Thioredoxin presented a binder with a chemically mixed site. An exposed tryptophan, prolines and other nonpolar side chains lay beside a pair of aspartates and stretches of loop backbone. Covering such a surface means burying its greasy parts while finding partners for polar groups that would otherwise be content in water.

The target was a thioredoxin from Actinomycetota: MIELDAGTFEAAISDGPLLVDFWAPWCRPCKALEPILAELEATVPVAKLNVDDHPGLAARFDVLSIPTVTLFANGEPVSSLLGIRPKAHFTDWLTEVLPAAQVDADS

The starting binder was a nanobody: QVQLQESGGGLVQPGGSLRLSCAASGSRFIVIRMGWYRQDPGKGRELVALILSDGSTRYAGSVKGRFTISRDNAKNTVYLEMSSLKPEDTAVYYCNAYPRVDTVPTLQFWGQGTQVTVSS

Numbering ran sequentially along each chain, with no antibody scheme, and residues belong to the binder unless assigned to the target. Every complex was modeled, so both the structures and the binding outcomes were predictions, not measurements.

At the outset, CDR1 and CDR2 faced the target's Trp26, Asp52 and Asp53, while CDR3 ran along its loops around Ile66 and Ile84. Framework residues Tyr37 and Trp110 rested on the target's Pro55, with Tyr37 also hydrogen bonding to the backbone of its Asp52. Each mutant was compared with the incumbent, the best design up to that point.

With arginine in place of Leu50 and asparagine in place of Arg58, both in CDR2, predicted binding fell sharply from that of the starting design. Leu50 had packed against the target's Asp52, and Arg58 had formed a salt bridge with its Asp53. The mutant had no reliable docked arrangement. Asparagine lacks arginine's charge and reach, and a new arginine elsewhere apparently could not compensate.

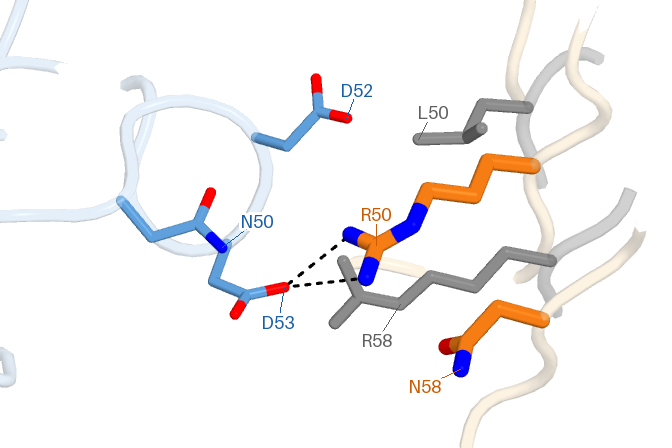
Arginine in place of Leu50 and asparagine in place of Arg58 near the target's Asp52 and Asp53, with old side chains gray, new ones orange and target residues blue. Here and below, any dashes link polar atoms that lie close in one sampled model; the text follows the consensus of the predictions, so the two can differ.

Grafting on asparagine in place of Arg58 and phenylalanine in place of CDR3's Tyr98 greatly loosened the modeled grip. Tyr98 had lain against the target's Trp26 and Ile66, but this mutant could not be placed with confidence. Since phenylalanine keeps the aromatic ring, suspicion fell on the missing salt bridge, though the lost hydroxyl could also have mattered.

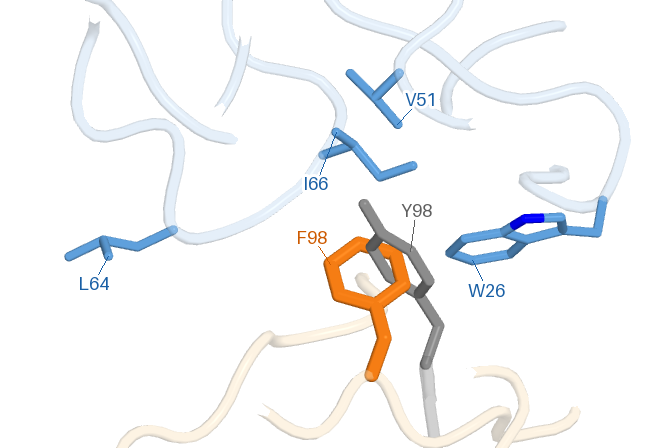
Phenylalanine in place of Tyr98, with the target's Trp26 and Ile66.

Against the incumbent, the CDR3 mutant with methionine in place of Pro105 and leucine in place of Gln108 won on predicted affinity. Pro105 had packed on the target's Ser65 and Leu82, whereas methionine lay against its Gly83. Leucine gave up a hydrogen bond to the backbone of the target's Val63 but kept the main-chain bond to its Leu64.

The neighbors changed too. Val104 left the target's Pro29 and gained a backbone hydrogen bond with its Ile84, while Thr106 began packing on its Trp26 and Ile66. Removing a rigid proline may have let the loop settle, but neither mutation was tested alone. Both were carried forward.

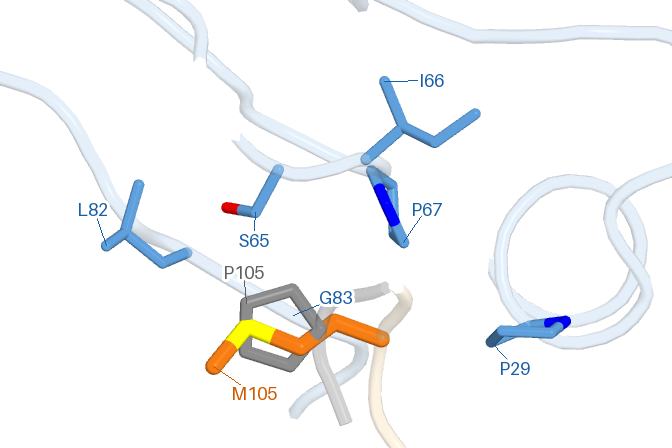
Methionine in place of Pro105, with the target's Ser65, Leu82 and Gly83.

With serine in place of Thr106 and alanine in place of Leu108, the complex was predicted to form less readily. Both CDR3 positions kept their backbone hydrogen bonds, and serine still touched the target's Trp26, but packing on its Ile66 vanished. Serine is threonine without a methyl group, so that small nonpolar contact plausibly mattered, as might the bulk removed at 108.

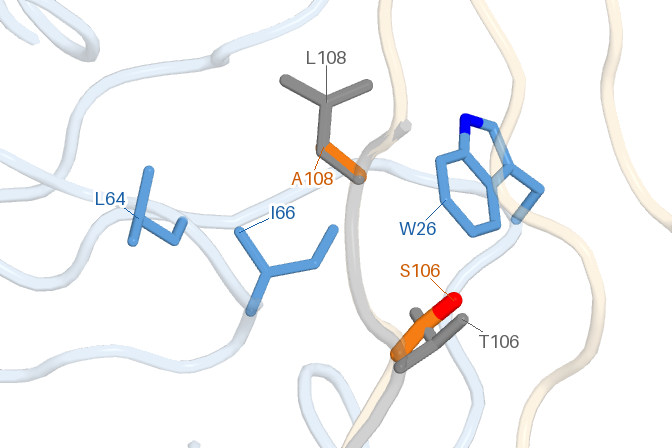
Serine in place of Thr106 and alanine in place of Leu108, with the target's Trp26, Leu64 and Ile66.

Given glutamate in place of CDR2's Leu52 and phenylalanine in place of Leu108, the binder showed a large loss in computed affinity. Leu52 had covered part of the target's Trp26, and Leu108 had bonded to its Leu64 backbone. No dependable complex emerged. A carboxylate is a poor cover for a tryptophan ring, particularly near an acidic patch, although phenylalanine may also have fitted badly.

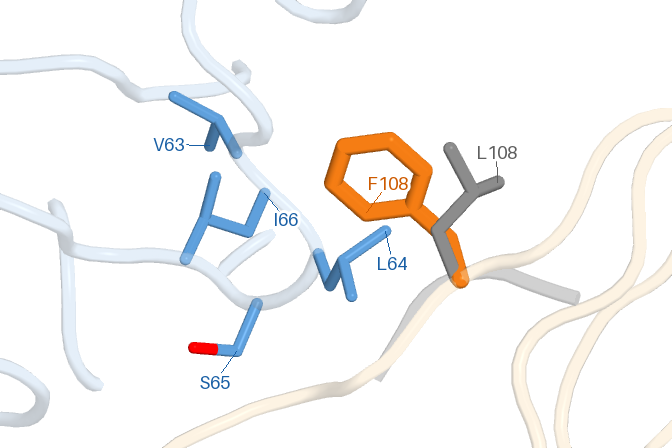
Phenylalanine in place of Leu108, with the target's Val63, Leu64 and Ser65.

In the model, serine in place of CDR1's Arg33 and aspartate in place of Leu50 severely impaired recognition. Arg33 had done double duty, packing on the target's Trp26 and forming a salt bridge with its Asp52. The mutant's position was uncertain, but the chemistry suggested a reason: a positive partner for that aspartate had gone, and a repelling charge had arrived beside it.

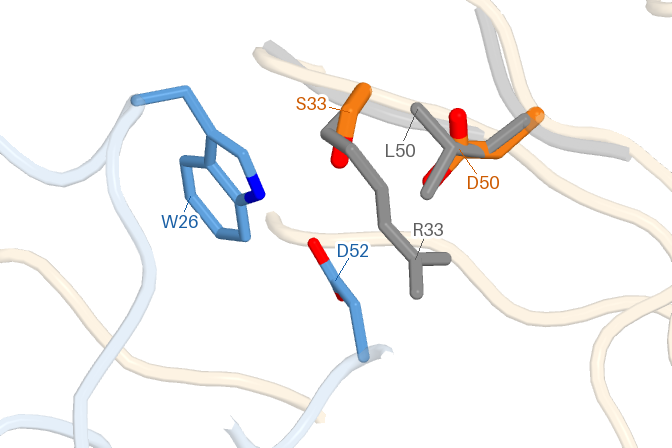
Serine in place of Arg33 and aspartate in place of Leu50, overlaid on the incumbent's pose near the target's Trp26 and Asp52.

Tyrosine in place of Val104 and isoleucine in place of Leu107, both in CDR3, raised predicted binding. Tyrosine retained the backbone hydrogen bond and packing with the target's Ile84, though not valine's packing on its Gly83. Isoleucine only grazed the target's Leu64 and Ser65, where leucine had packed on Ser65. These contacts did not explain the gain. The pair entered the incumbent.

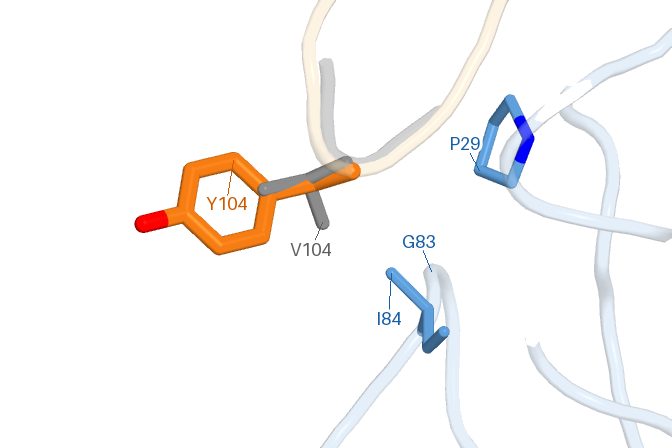
Tyrosine in place of Val104, with the target's Pro29, Gly83 and Ile84.

Introducing arginine in place of Leu52 and histidine in place of Tyr104 weakened the computed grip considerably. Arginine still lay on the target's Trp26, and histidine preserved both the bond and the packing with its Ile84. With contacts unchanged, one could only infer that more polar side chains suited these nonpolar partners less well.

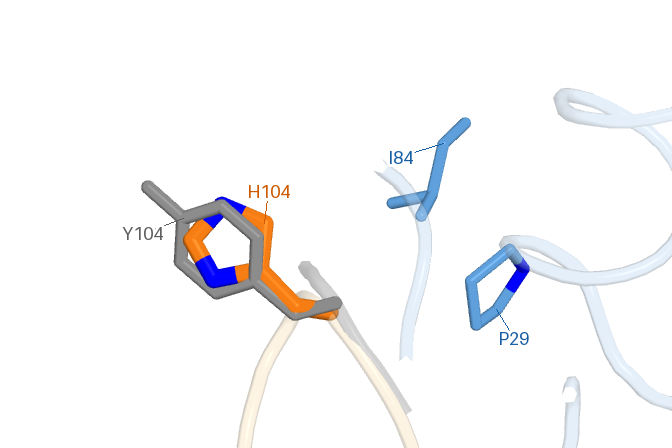
Histidine in place of Tyr104, with the target's Pro29 and Ile84.

The mutant with serine in place of Thr106 and tyrosine in place of Leu108 lost heavily to the incumbent on predicted affinity. These positions had bonded CDR3 to the backbone of the target's Ile66 and Leu64, and now no credible pose was found. The same serine had cost less alongside alanine, which suggested that a large ring at 108 was harder to accommodate than a small side chain.

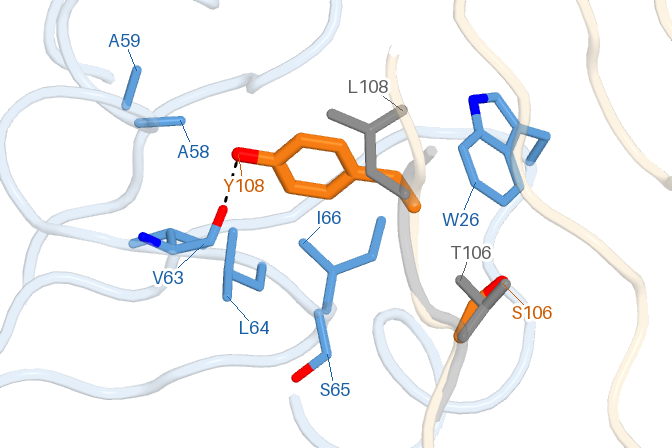
Serine in place of Thr106 and tyrosine in place of Leu108, with the target's Trp26, Leu64 and Ile66.

Upon substitution of methionine in place of Leu52 and proline in place of Ile107, the modeled complex formed less readily. Methionine maintained packing on the target's Trp26, and proline, like isoleucine, merely brushed its Leu64 and Ser65. However, Met105 no longer packed on the target's Gly83. Proline restricts the backbone and may have shifted the loop, though methionine's share was unknown.

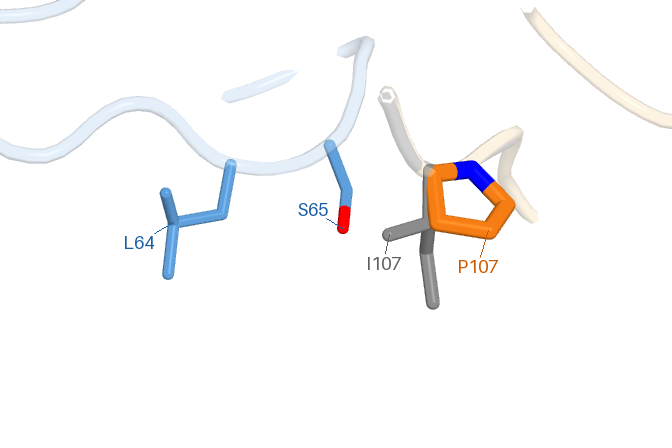
Proline in place of Ile107, with the target's Leu64 and Ser65.

After receiving lysine in place of Arg33 and phenylalanine in place of Leu52, the binder suffered a steep drop in expected affinity. Both original residues had packed on the target's Trp26, with Arg33 also pairing with its Asp52, and the mutant found no convincing placement. Preserving charge at one position and hydrophobicity at the other was apparently insufficient, so shape probably counted too.

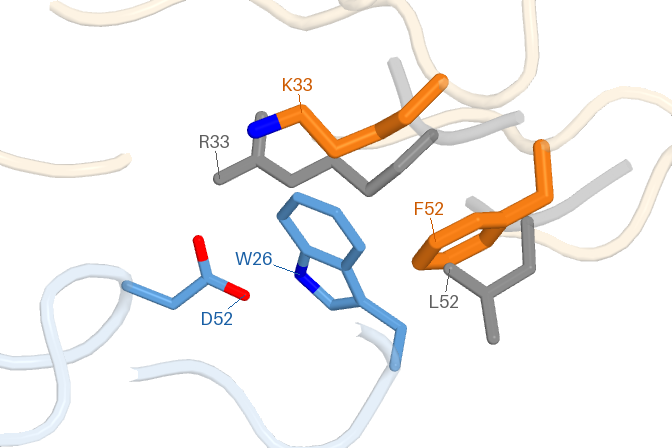
Lysine in place of Arg33 and phenylalanine in place of Leu52, with the target's Trp26 and Asp52.

According to the model, valine in place of Ile32 and lysine in place of Arg33, both in CDR1, greatly impaired recognition. Yet both still packed on the target's Trp26, lysine kept the salt bridge to its Asp52, and Tyr37 even gained a hydrogen bond to that aspartate. The contacts offered no explanation. One possibility was that arginine's flat guanidinium group fitted by the ring and carboxylate better than lysine's compact amine.

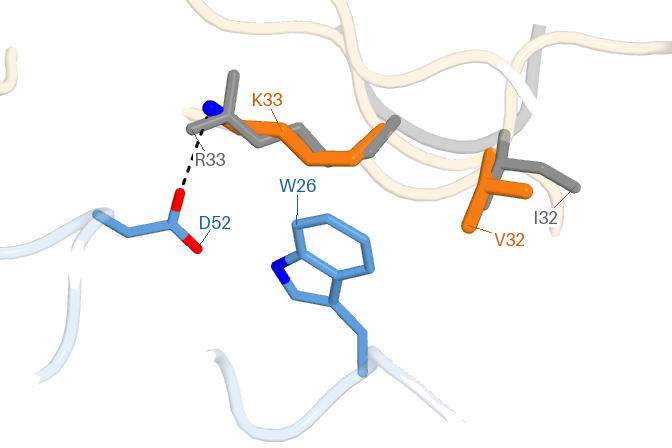
Valine in place of Ile32 and lysine in place of Arg33, with the target's Trp26 and Asp52.

Serine in place of Arg58 and isoleucine in place of Leu108 sent predicted binding far below the incumbent's. Isoleucine kept the backbone bond to the target's Leu64 and added packing there. Serine, short and neutral, made no lasting contact, so the lost salt bridge to the target's Asp53 was the likelier cause.

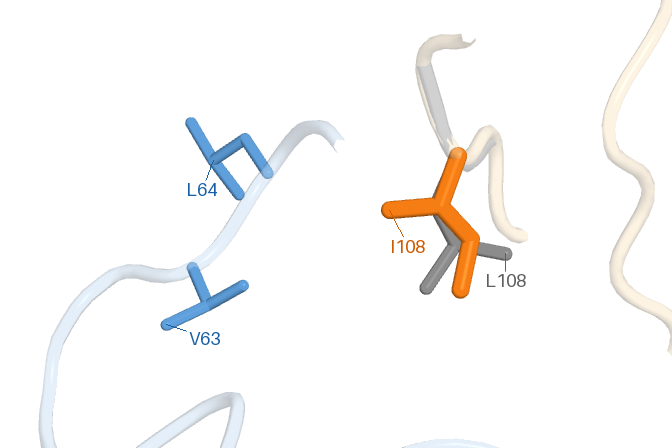
Isoleucine in place of Leu108, with the target's Val63 and Leu64.

Grafting methionine in place of Val101 and histidine in place of Leu108 onto CDR3 substantially loosened the predicted grip. Val101 had nestled against the target's Trp26 and Pro29, but methionine made no persistent contact. Histidine retained the backbone bond to the target's Leu64. A compact, branched residue may have suited 101 better than a long, flexible one, although the ring at 108 was also suspect.

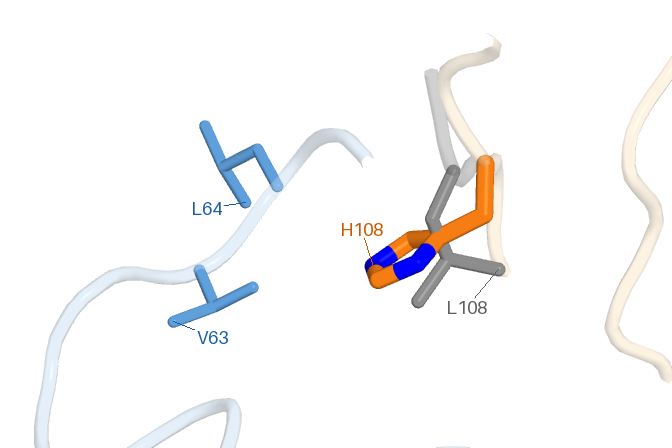
Histidine in place of Leu108, with the target's Val63 and Leu64.

Against the incumbent, the mutant with valine in place of Ile32 and glutamate in place of CDR3's Thr103 came out ahead on computed affinity. Valine still packed on the target's Trp26, and glutamate, like threonine, only skimmed its Pro29 and Ile84. Attraction to the target's nearby Arg28 was conceivable, though no salt bridge appeared. Both mutations were kept. Valine's presence here also pointed to lysine as the problem in the earlier CDR1 pair.

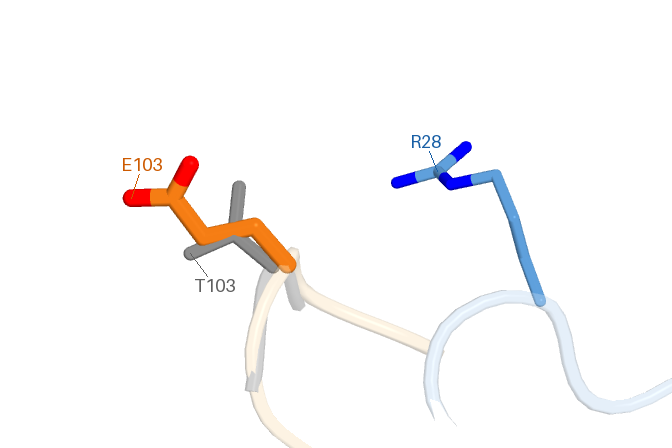
Glutamate in place of Thr103, with the target's Arg28.

With asparagine in place of Arg33 and arginine in place of Leu52, the complex was expected to form much less readily. No trustworthy pose remained. Both mutations altered residues that had covered the target's Trp26, and asparagine could not supply a salt bridge to its Asp52. Moving the positive charge to CDR2 seemed to be no substitute.

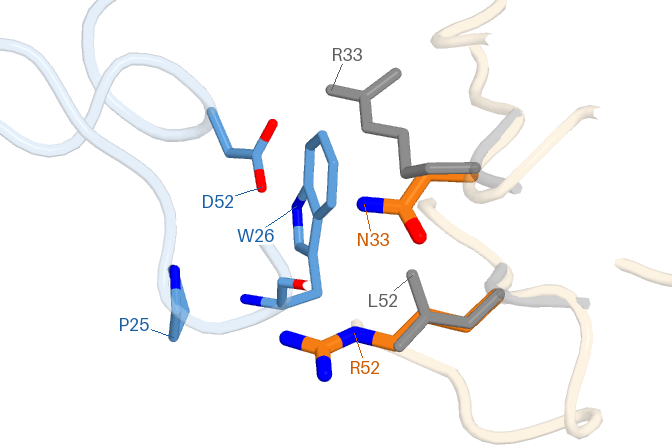
Asparagine in place of Arg33 and arginine in place of Leu52, overlaid on the incumbent's pose near the target's Trp26 and Asp52.

After phenylalanine was put in place of Met105 and isoleucine in place of Thr106, modeled affinity dropped steeply. Methionine had by then been touching the target only lightly, whereas phenylalanine packed on its Ser65 and Gly83. Isoleucine kept the backbone bond to the target's Ile66 but traded packing on its Trp26 and Ile66 for its Pro29. Val101 also lost its packing on the target's Trp26 and Pro29. The added bulk probably displaced the loop from the tryptophan.

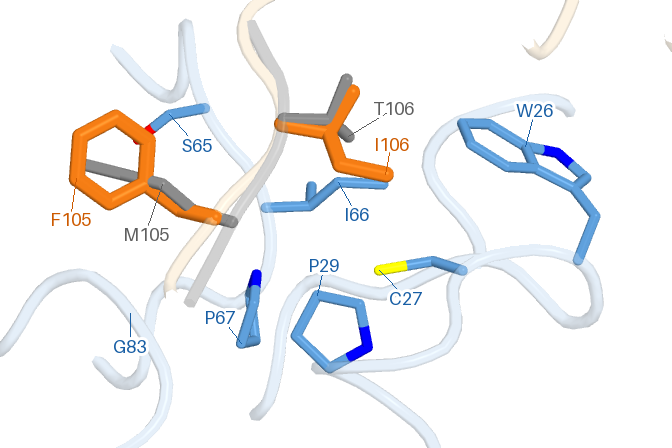
Phenylalanine in place of Met105 and isoleucine in place of Thr106, with the target's Trp26, Pro29, Ser65, Ile66 and Gly83.

In the model, leucine in place of Arg58 and glutamine in place of Glu103 badly impaired recognition. Leucine had no stable contact with the target, and glutamine stayed as peripheral as glutamate had been. The missing salt bridge to the target's Asp53 was again the probable cause, though neutralizing 103 may have contributed.

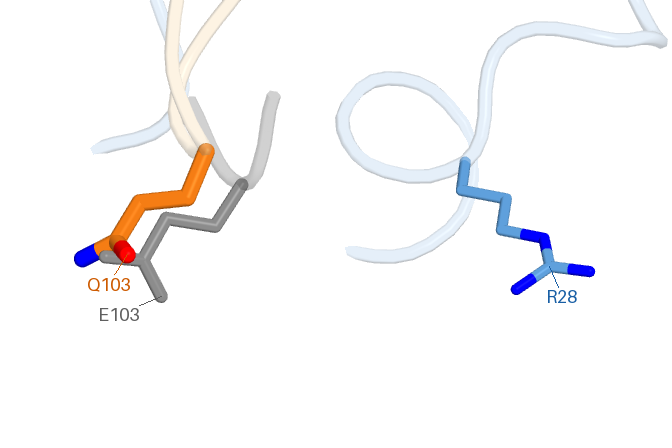
Glutamine in place of Glu103, with the target's Arg28.

The best design overall therefore carried Val32, Glu103, Tyr104, Met105, Ile107 and Leu108. Its interface was modeled with confidence, and its predicted binding far exceeded that of the start.

Its sequence was: QVQLQESGGGLVQPGGSLRLSCAASGSRFIVVRMGWYRQDPGKGRELVALILSDGSTRYAGSVKGRFTISRDNAKNTVYLEMSSLKPEDTAVYYCNAYPRVDEYMTILFWGQGTQVTVSS

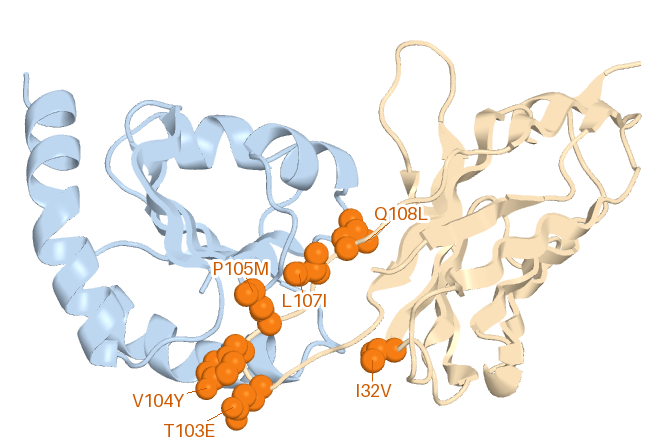
The final complex, with the target pale blue, the binder pale orange and side chains that differ from the start as orange spheres.

The predictions favored a binder that surrounded the target's Trp26 with modest nonpolar side chains at 32, 52 and 101, together with Tyr98, Thr106 and Arg33. They favored arginine at both 33 and 58, paired with the target's Asp52 and Asp53, and retained Leu50 alongside. CDR3 was held by backbone hydrogen bonds from Tyr104, Thr106 and Leu108 to the target's Ile84, Ile66 and Leu64. Tyr37 and Trp110 covered the target's Pro55 but were never varied.

Because mutations came in pairs, the cautions were inferences. The predictions disfavored replacing either arginine, even with lysine at 33, as well as charges at 50 or 52, rings at 108, proline at 107, and smaller or larger side chains at 106. The predicted gains came from adjusting CDR3, once together with a trim at 32, while leaving both salt bridges and the cover over the tryptophan intact.